# Substitutions in a nanobody against an AraC-like protein

The starting design is a 123-residue nanobody (VHH) set against a largely helical surface of its target, an AraC-like DNA-binding protein from Luteibacter.

Starting design: QVQLQESGGGLVQAGGSLRVSCAASGRSASRYIIAWFRQAPGKEREFLAAMGIFGLTEYGDSVRGRFTISRDYAKNSVDLQLDGLRPEDTAVYYCAAGPPGPGRTRPSDYDYWGQGTQVTVSS

Target: MNESRLPPWARERLQRFIDAHLGRRLAISELASSIGYSESYFFRAFKASFGSTPHAYVLTRRLERACELMLATDDALSDIAVRCGLADQAHFTRRFRRAFDTPPGEWRRRERAVTFPP

A model of the two together, with the target as the first chain:
């Protein structure tokens, strides 16, 4: 009832598991099972440990992975969204604009010019 | 490329509160995760908290529940609110910036560092 937090080993294992499987559906039961917890205890402990719900955490990691791929590859944004497990390019674009106040394609061109000089 | 400037350090009595701020500027600053570390004399740098580019937060175990990381849009800064301060929280507090990705709790995960701001907690 008071503070319940995941131990360091469980947090690290969960982060690795999530990052390894971002491109596919991740059920709450699957996340809980990866560290041996029941779903109900898992949900509370996850929020206490990560500061967000499992769904919000996974979505944010998918967006971050998409940014990494946008800088590292020439893949089309639609392909990147699918590879990162994002529902569709329109959803990805809306979340991106909210965070950066610019379209993802425009952001990509600007950031690649800085990161990959001639 | 990224310039980081800490502010808000100072002297505070035990039990008090302090807010430290990290202003990040320079080319492509928006693509970086911003984190706070601290270093007490004779100790290694300790991870305190991180703010991801999409707002995901992470906290070190020693400060969870007492320190709160947030983005201040008016100041365009990433702030760390230090509550319930104790003499053992006395340290230089550093702001750091690094690329997104896993493993955000170690100093080696970050490429850019501020000069640090001193926080001193008197008993």

Numbering runs sequentially along each chain and follows no antibody scheme. Every structure and binding outcome here is computed rather than measured.

The binder's CDR2 loop rests on a mostly hydrophobic patch. Its Phe54 lies against target Thr60, Leu63, Glu64, Cys67, Phe96, Ala99 and Phe100, with its Ile53 alongside and its Leu56 on target Tyr57, Thr60 and Arg61. In CDR1, Ser28 hydrogen-bonds to target Glu111, while CDR3 reaches target Glu68 and Asp19. Framework Asp61 forms salt bridges with target Arg5 and Arg11.

Each mutant is made from, and compared with, the best design so far, called the parent sequence. All substitutions are in the binder.

## 1. S30N

How would you characterise the binding outcome of S30N?

Prediction: Greatly impaired binding. Ser30 in CDR1 only grazes target Phe100, Trp107 and Glu111, yet with asparagine the binder cannot be placed reliably. The larger amide may fit poorly, though such light contacts do not explain so large an effect. The parent sequence stays.

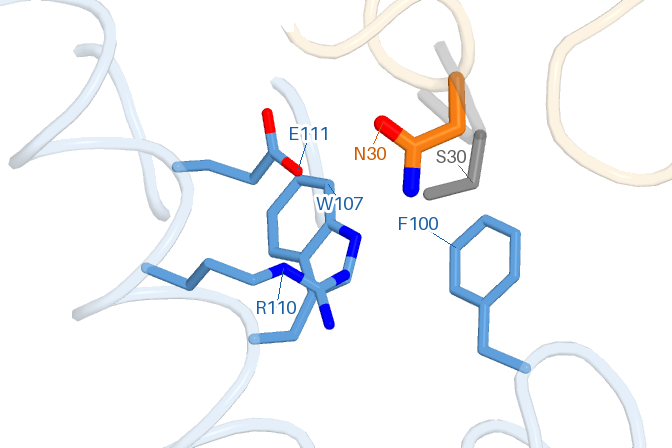
S30N beside target Phe100, Trp107, Arg110 and Glu111, with the old side chain gray, the new one orange and target residues blue. Only one of the repeated predictions is pictured each time, with dashes for its possible hydrogen bonds; the discussion ignores those that don't recur across predictions.

## 2. P100M

What impact does P100M have on binding strength?

Prediction: Binding strength increases. Pro100 in CDR3 rests against target Glu68, and methionine keeps that contact while also reaching target Cys67. Its long, flexible, nonpolar side chain probably covers more of the hydrophobic patch. P100M is carried forward.

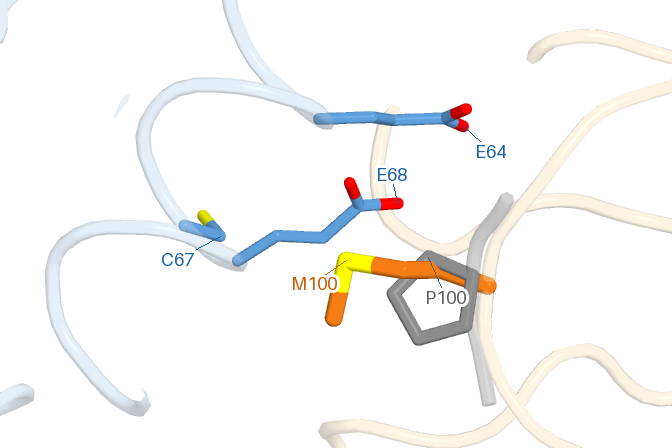
P100M with target Glu64, Cys67 and Glu68.

## 3. L56F

What does L56F do to affinity for the target?

Prediction: It reduces affinity. Like leucine, phenylalanine at this CDR2 position meets target Tyr57 and Thr60, but it trades target Arg61 for Phe50. Binder Arg31 also loses its hydrogen bond to the backbone of target Glu111, suggesting that the bulkier ring disturbs how the binder is seated. Leucine stays.

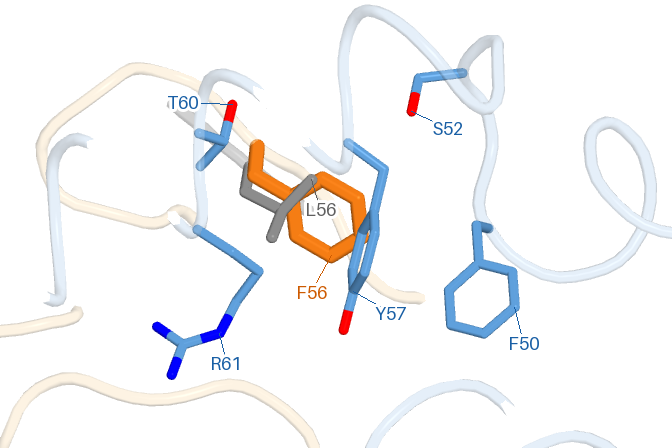
L56F with target Phe50, Tyr57, Thr60 and Arg61.

## 4. I33R and P102Y

Is binding preserved, improved or reduced following I33R and P102Y together?

Prediction: Improved. In CDR1, neither isoleucine nor arginine at position 33 makes lasting contact with the target. In CDR3, the parent's Pro102 lies against target Gln15 and Arg61, whereas tyrosine meets target Gln15, Phe50 and Tyr57 and hydrogen-bonds to the backbone of target Ser49. Meanwhile, binder Ser28 loses its hydrogen bond to target Glu111, and binder Met100 leaves target Cys67.

The new aromatic packing is a plausible source of the gain, but neither substitution is tested alone, so neither can take the credit. Both enter the parent sequence.

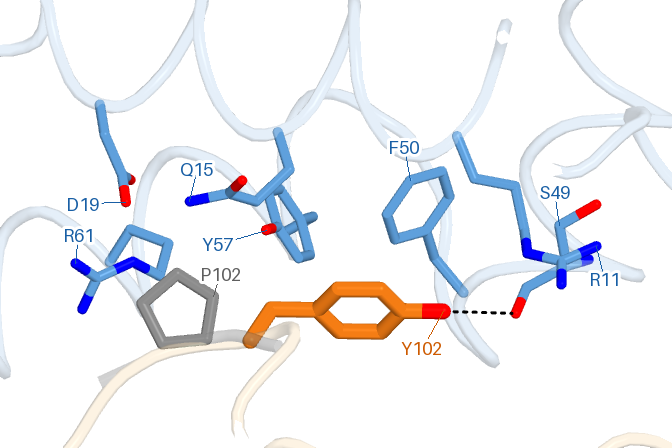
P102Y with target Gln15, Ser49, Phe50, Tyr57 and Arg61.

## 5. S30R and F54V

Would you keep or drop the mutant carrying S30R and F54V?

Prediction: Drop it; modelled binding suffers badly. In the parent sequence, Ser30 touches target Phe100 and hydrogen-bonds to target Glu111, while binder Phe54 covers the hydrophobic patch. The mutant has no dependable placement. Crowding from arginine and lost packing from valine could both contribute, and this pair cannot separate them.

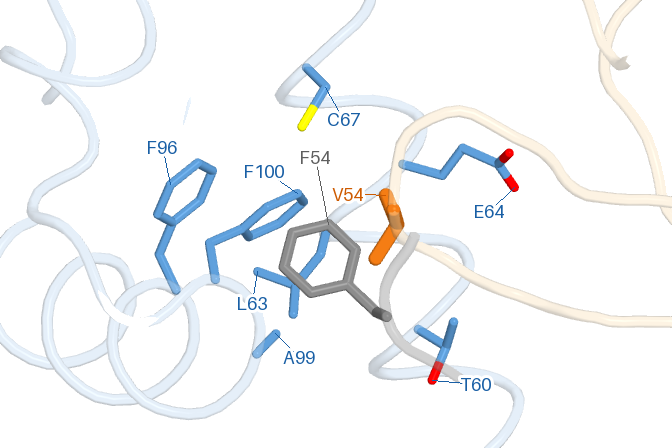
F54V with target Leu63, Cys67, Phe96, Ala99 and Phe100.

## 6. I53P

Is I53P favourable or unfavourable for binding?

Prediction: Favourable. Ile53 in CDR2 contacts target Cys67 and Phe100, and proline keeps only the latter. Elsewhere, binder Met100 returns to target Cys67, binder Ser28 regains its hydrogen bond to target Glu111, and the backbone of binder Gly101 bonds to target Glu64. Binder Ser30, Arg31 and Leu56 give up, respectively, a hydrogen bond to target Glu111 and packing against target Leu71 and Arg61.

Since proline itself touches less, the benefit may come from its ring holding the CDR2 backbone in a suitable shape. I53P is carried forward.

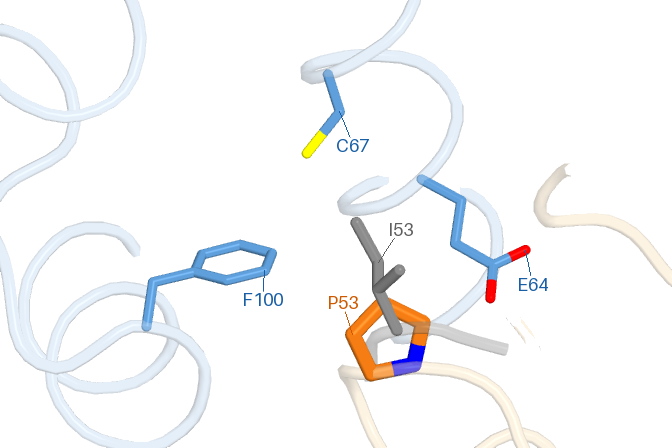
I53P with target Glu64, Cys67 and Phe100.

## 7. S28T

How would you characterise binding after S28T?

Prediction: Essentially unchanged. Ser28 in CDR1 hydrogen-bonds to target Glu111, whereas threonine simply leans against it. Either that bond is worth little or the packing makes up for it. The parent sequence keeps serine.

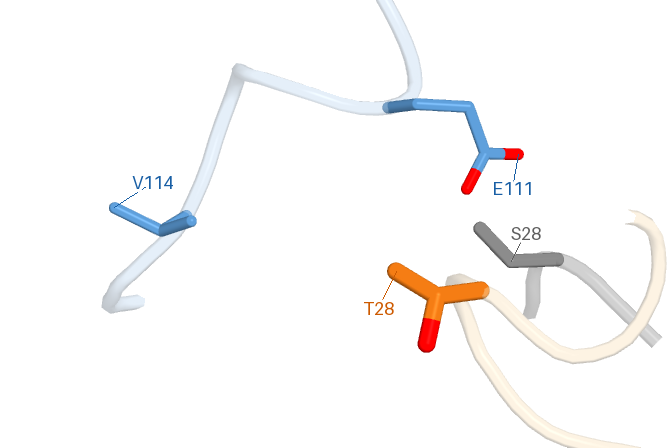
S28T with target Glu111 and Val114.

## 8. F54V

What impact does F54V alone have on binding strength?

Prediction: Binding strength decreases. Valine keeps target Leu63, Glu64 and Phe100 and adds Thr60, but no longer reaches target Cys67, Phe96 or Ala99. The hydrogen bond from this position's backbone to target Arg95 also disappears. In CDR1, Ser30 gains a hydrogen bond to target Glu111 and Arg31 gains contact with target Leu71, but the latter's salt bridge with target Glu111 is lost.

Valine appears too short to replace the ring, so phenylalanine stays. The loss is milder than with S30R included, which suggests that arginine adds harm, although the parent sequences differ.

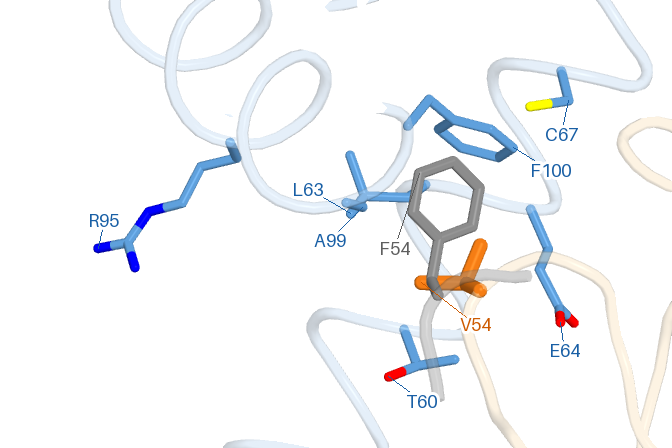
F54V with target Thr60, Leu63, Cys67, Arg95 and Phe100.

## 9. F54R and L56M

What do F54R and L56M together do to affinity?

Prediction: They reduce it sharply. The binder sits differently, with its Arg54 off the hydrophobic patch and hydrogen-bonded through its backbone to target Trp107. Where binder Leu56 meets target Tyr57, Thr60 and Glu64, methionine meets target Thr60, Leu63, Glu64 and Phe100, part of the vacated site. The cost of burying a charge could explain the shift, but neither substitution is isolated. Both are discarded.

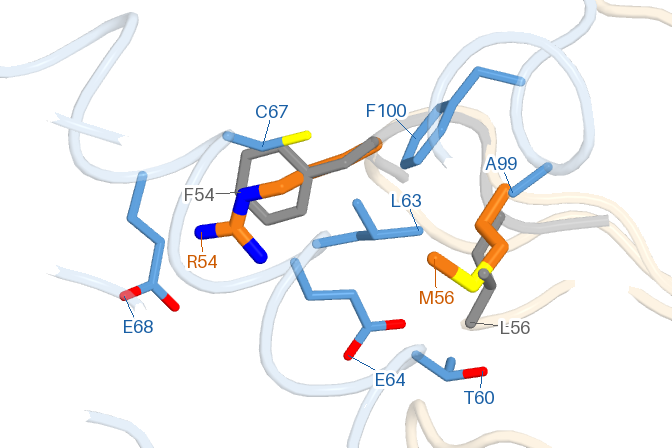
F54R and L56M with target Thr60, Leu63, Glu64 and Phe100, the parent binder superimposed on the mutant.

## 10. P53V

Is binding preserved, improved or reduced following P53V?

Prediction: Reduced. Valine touches target Phe100 just as proline does, but the backbones of binder Phe54 and Gly101 lose their hydrogen bonds to target Arg95 and Glu64, respectively. With proline ahead of both valine and isoleucine, loop shape seems to matter more here than hydrophobic bulk. Proline stays.

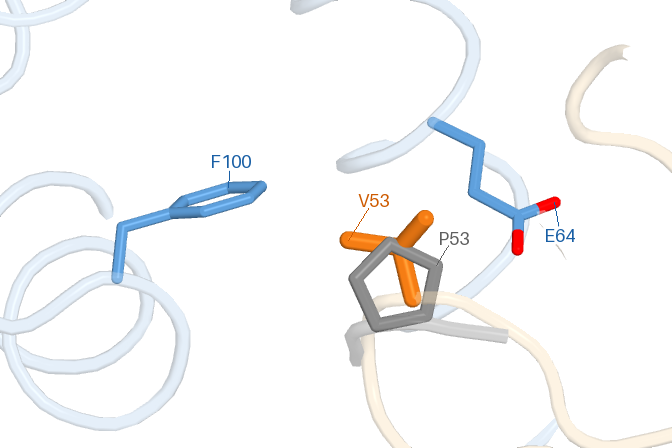
P53V with target Glu64 and Phe100.

## 11. F54Y

Would you keep the F54Y mutant or drop it?

Prediction: Drop it; binding is expected to suffer severely. The binder adopts another position, in which tyrosine lies against target Cys67, Glu68, Leu71 and Trp107, and its backbone bonds to target Trp107 instead of Arg95. Tyrosine adds only a hydroxyl, so the site around target Leu63, Phe96 and Phe100 probably lacks either room or a polar partner for it.

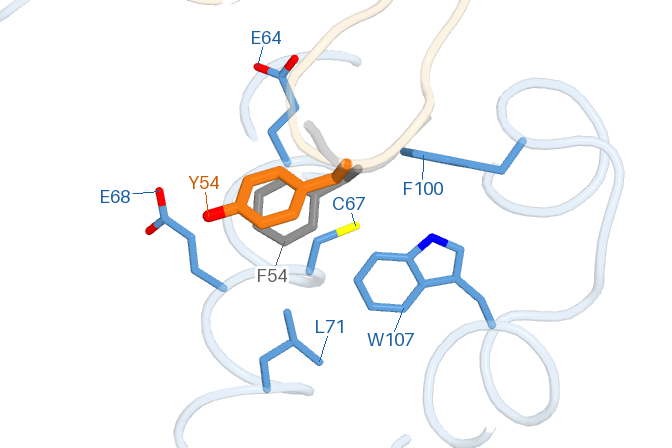
F54Y with target Cys67, Glu68, Leu71, Phe100 and Trp107, the parent binder superimposed on the mutant.

## 12. R31D

Is R31D favourable or unfavourable for binding?

Prediction: Strongly unfavourable. Arg31 in CDR1 lies against target Trp107 and forms a salt bridge with target Glu111. With aspartate, no convincing bound arrangement emerges. A short, negative side chain would likely forfeit the packing and repel the glutamate. The parent sequence keeps arginine.

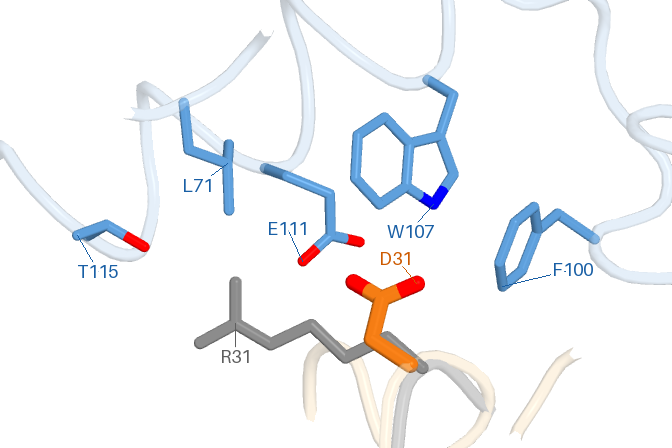
R31D with target Leu71, Trp107 and Glu111, the mutant superimposed on the parent binder.

## 13. R31H

How would you characterise the binding outcome of R31H?

Prediction: Binding is about the same. Histidine keeps contact with target Trp107, adds target Leu71, and replaces the salt bridge to target Glu111 with a hydrogen bond. Binder Ser30 also bonds to that glutamate, while the backbones of binder Phe54 and Tyr102 lose their bonds to target Arg95 and Gln15. Histidine is usually mostly uncharged, so a full positive charge appears unnecessary here. The parent sequence is retained.

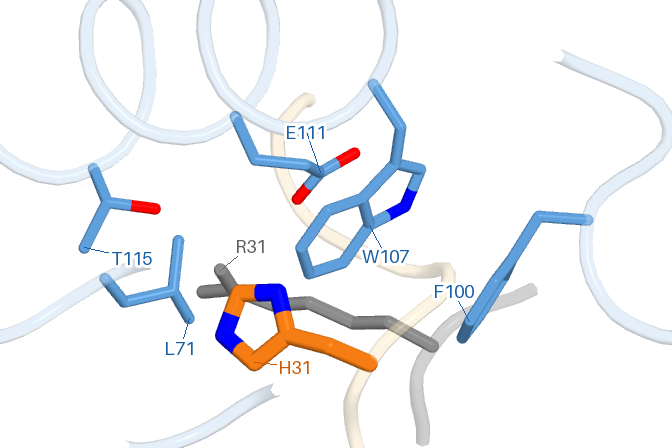
R31H with target Leu71, Phe100, Trp107 and Glu111.

## 14. G52H

What impact does G52H have on binding strength?

Prediction: Binding strength falls steeply. Gly52 in CDR2 only brushes target Glu64. Histidine hydrogen-bonds to that residue, but the backbone bonds from binder Phe54 to target Arg95 and from binder Tyr102 to target Gln15 are lost. Glycine may allow a close approach or a backbone shape that histidine cannot, and it stays.

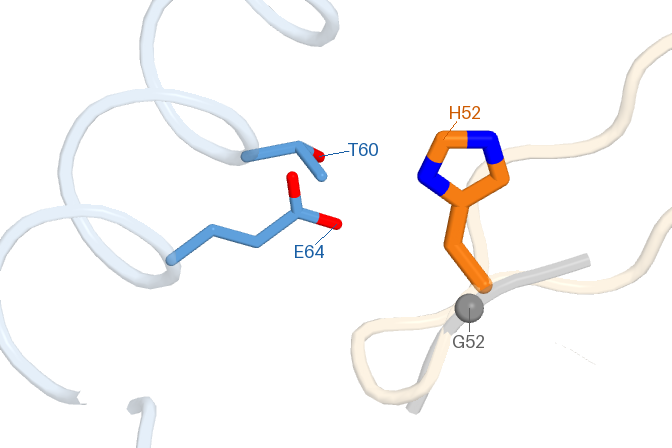
G52H with target Thr60 and Glu64.

## 15. T57I

What does T57I do to affinity for the target?

Prediction: It leaves affinity much as it is. Thr57 in CDR2 skims target Phe50 and Gly51, and isoleucine skims only the former. This position seems too peripheral for added hydrophobicity to matter. The substitution is not carried forward.

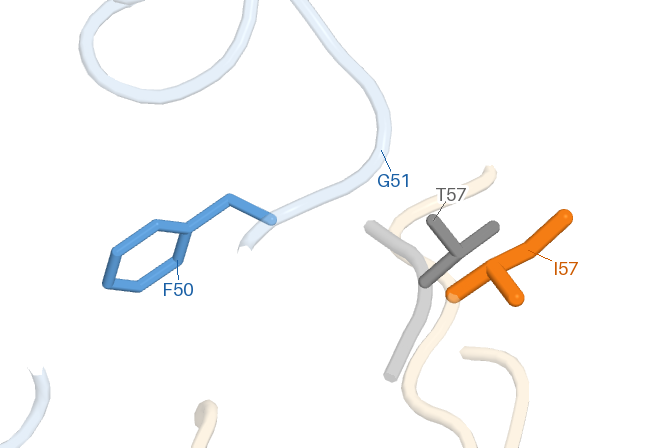
T57I with target Phe50 and Gly51.

## 16. L56Q

Is binding preserved, improved or reduced following L56Q?

Prediction: Reduced. Glutamine retains leucine's contacts with target Tyr57 and Thr60 but loses target Glu64. The backbones of binder Phe54, Gly101 and Tyr102 also lose their hydrogen bonds to target Arg95, Glu64 and Gln15, respectively. Taken with L56F, this suggests that the site suits a nonpolar side chain of moderate size. Leucine stays.

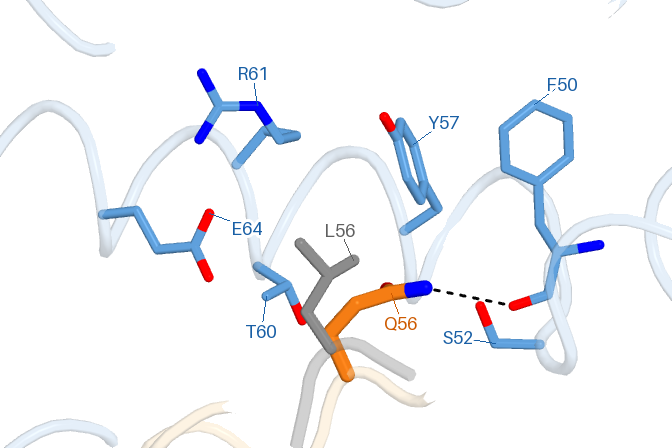
L56Q with target Tyr57, Thr60, Arg61 and Glu64.

## The resulting design

The best design overall carries I33R, I53P, P100M and P102Y. It is predicted to bind far better than the starting design, and its interface is modelled with confidence.

Final sequence: QVQLQESGGGLVQAGGSLRVSCAASGRSASRYRIAWFRQAPGKEREFLAAMGPFGLTEYGDSVRGRFTISRDYAKNSVDLQLDGLRPEDTAVYYCAAGPMGYGRTRPSDYDYWGQGTQVTVSS

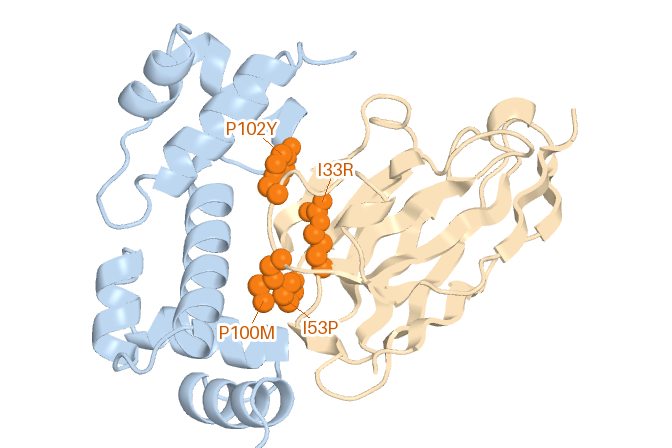
The whole final complex, with the target pale blue, the binder pale orange and side chains that differ from the start as orange spheres.

## What this target wants from a binder

The predictions favour a hydrophobic CDR2 built around Phe54, whose ring lies among target Leu63, Glu64, Cys67, Phe96, Ala99 and Phe100. Around it, the binder does best with a minimal Gly52, a rigid Pro53 and an aliphatic Leu56.

In CDR3, they favour a flexible, nonpolar Met100 reaching target Cys67, and an aromatic Tyr102 against target Gln15, Phe50 and Tyr57, although the tyrosine is tested only alongside I33R. In CDR1, they favour a small Ser30 and, at position 31, arginine or histidine to lie against target Trp107 and make a polar contact with target Glu111. Binder positions 28 and 57 tolerate the substitutions tried.

The predictions argue against shrinking binder Phe54 or making it polar, enlarging binder Ser30 or Gly52, replacing binder Leu56 with an aromatic or polar residue, and placing a negative charge at binder position 31.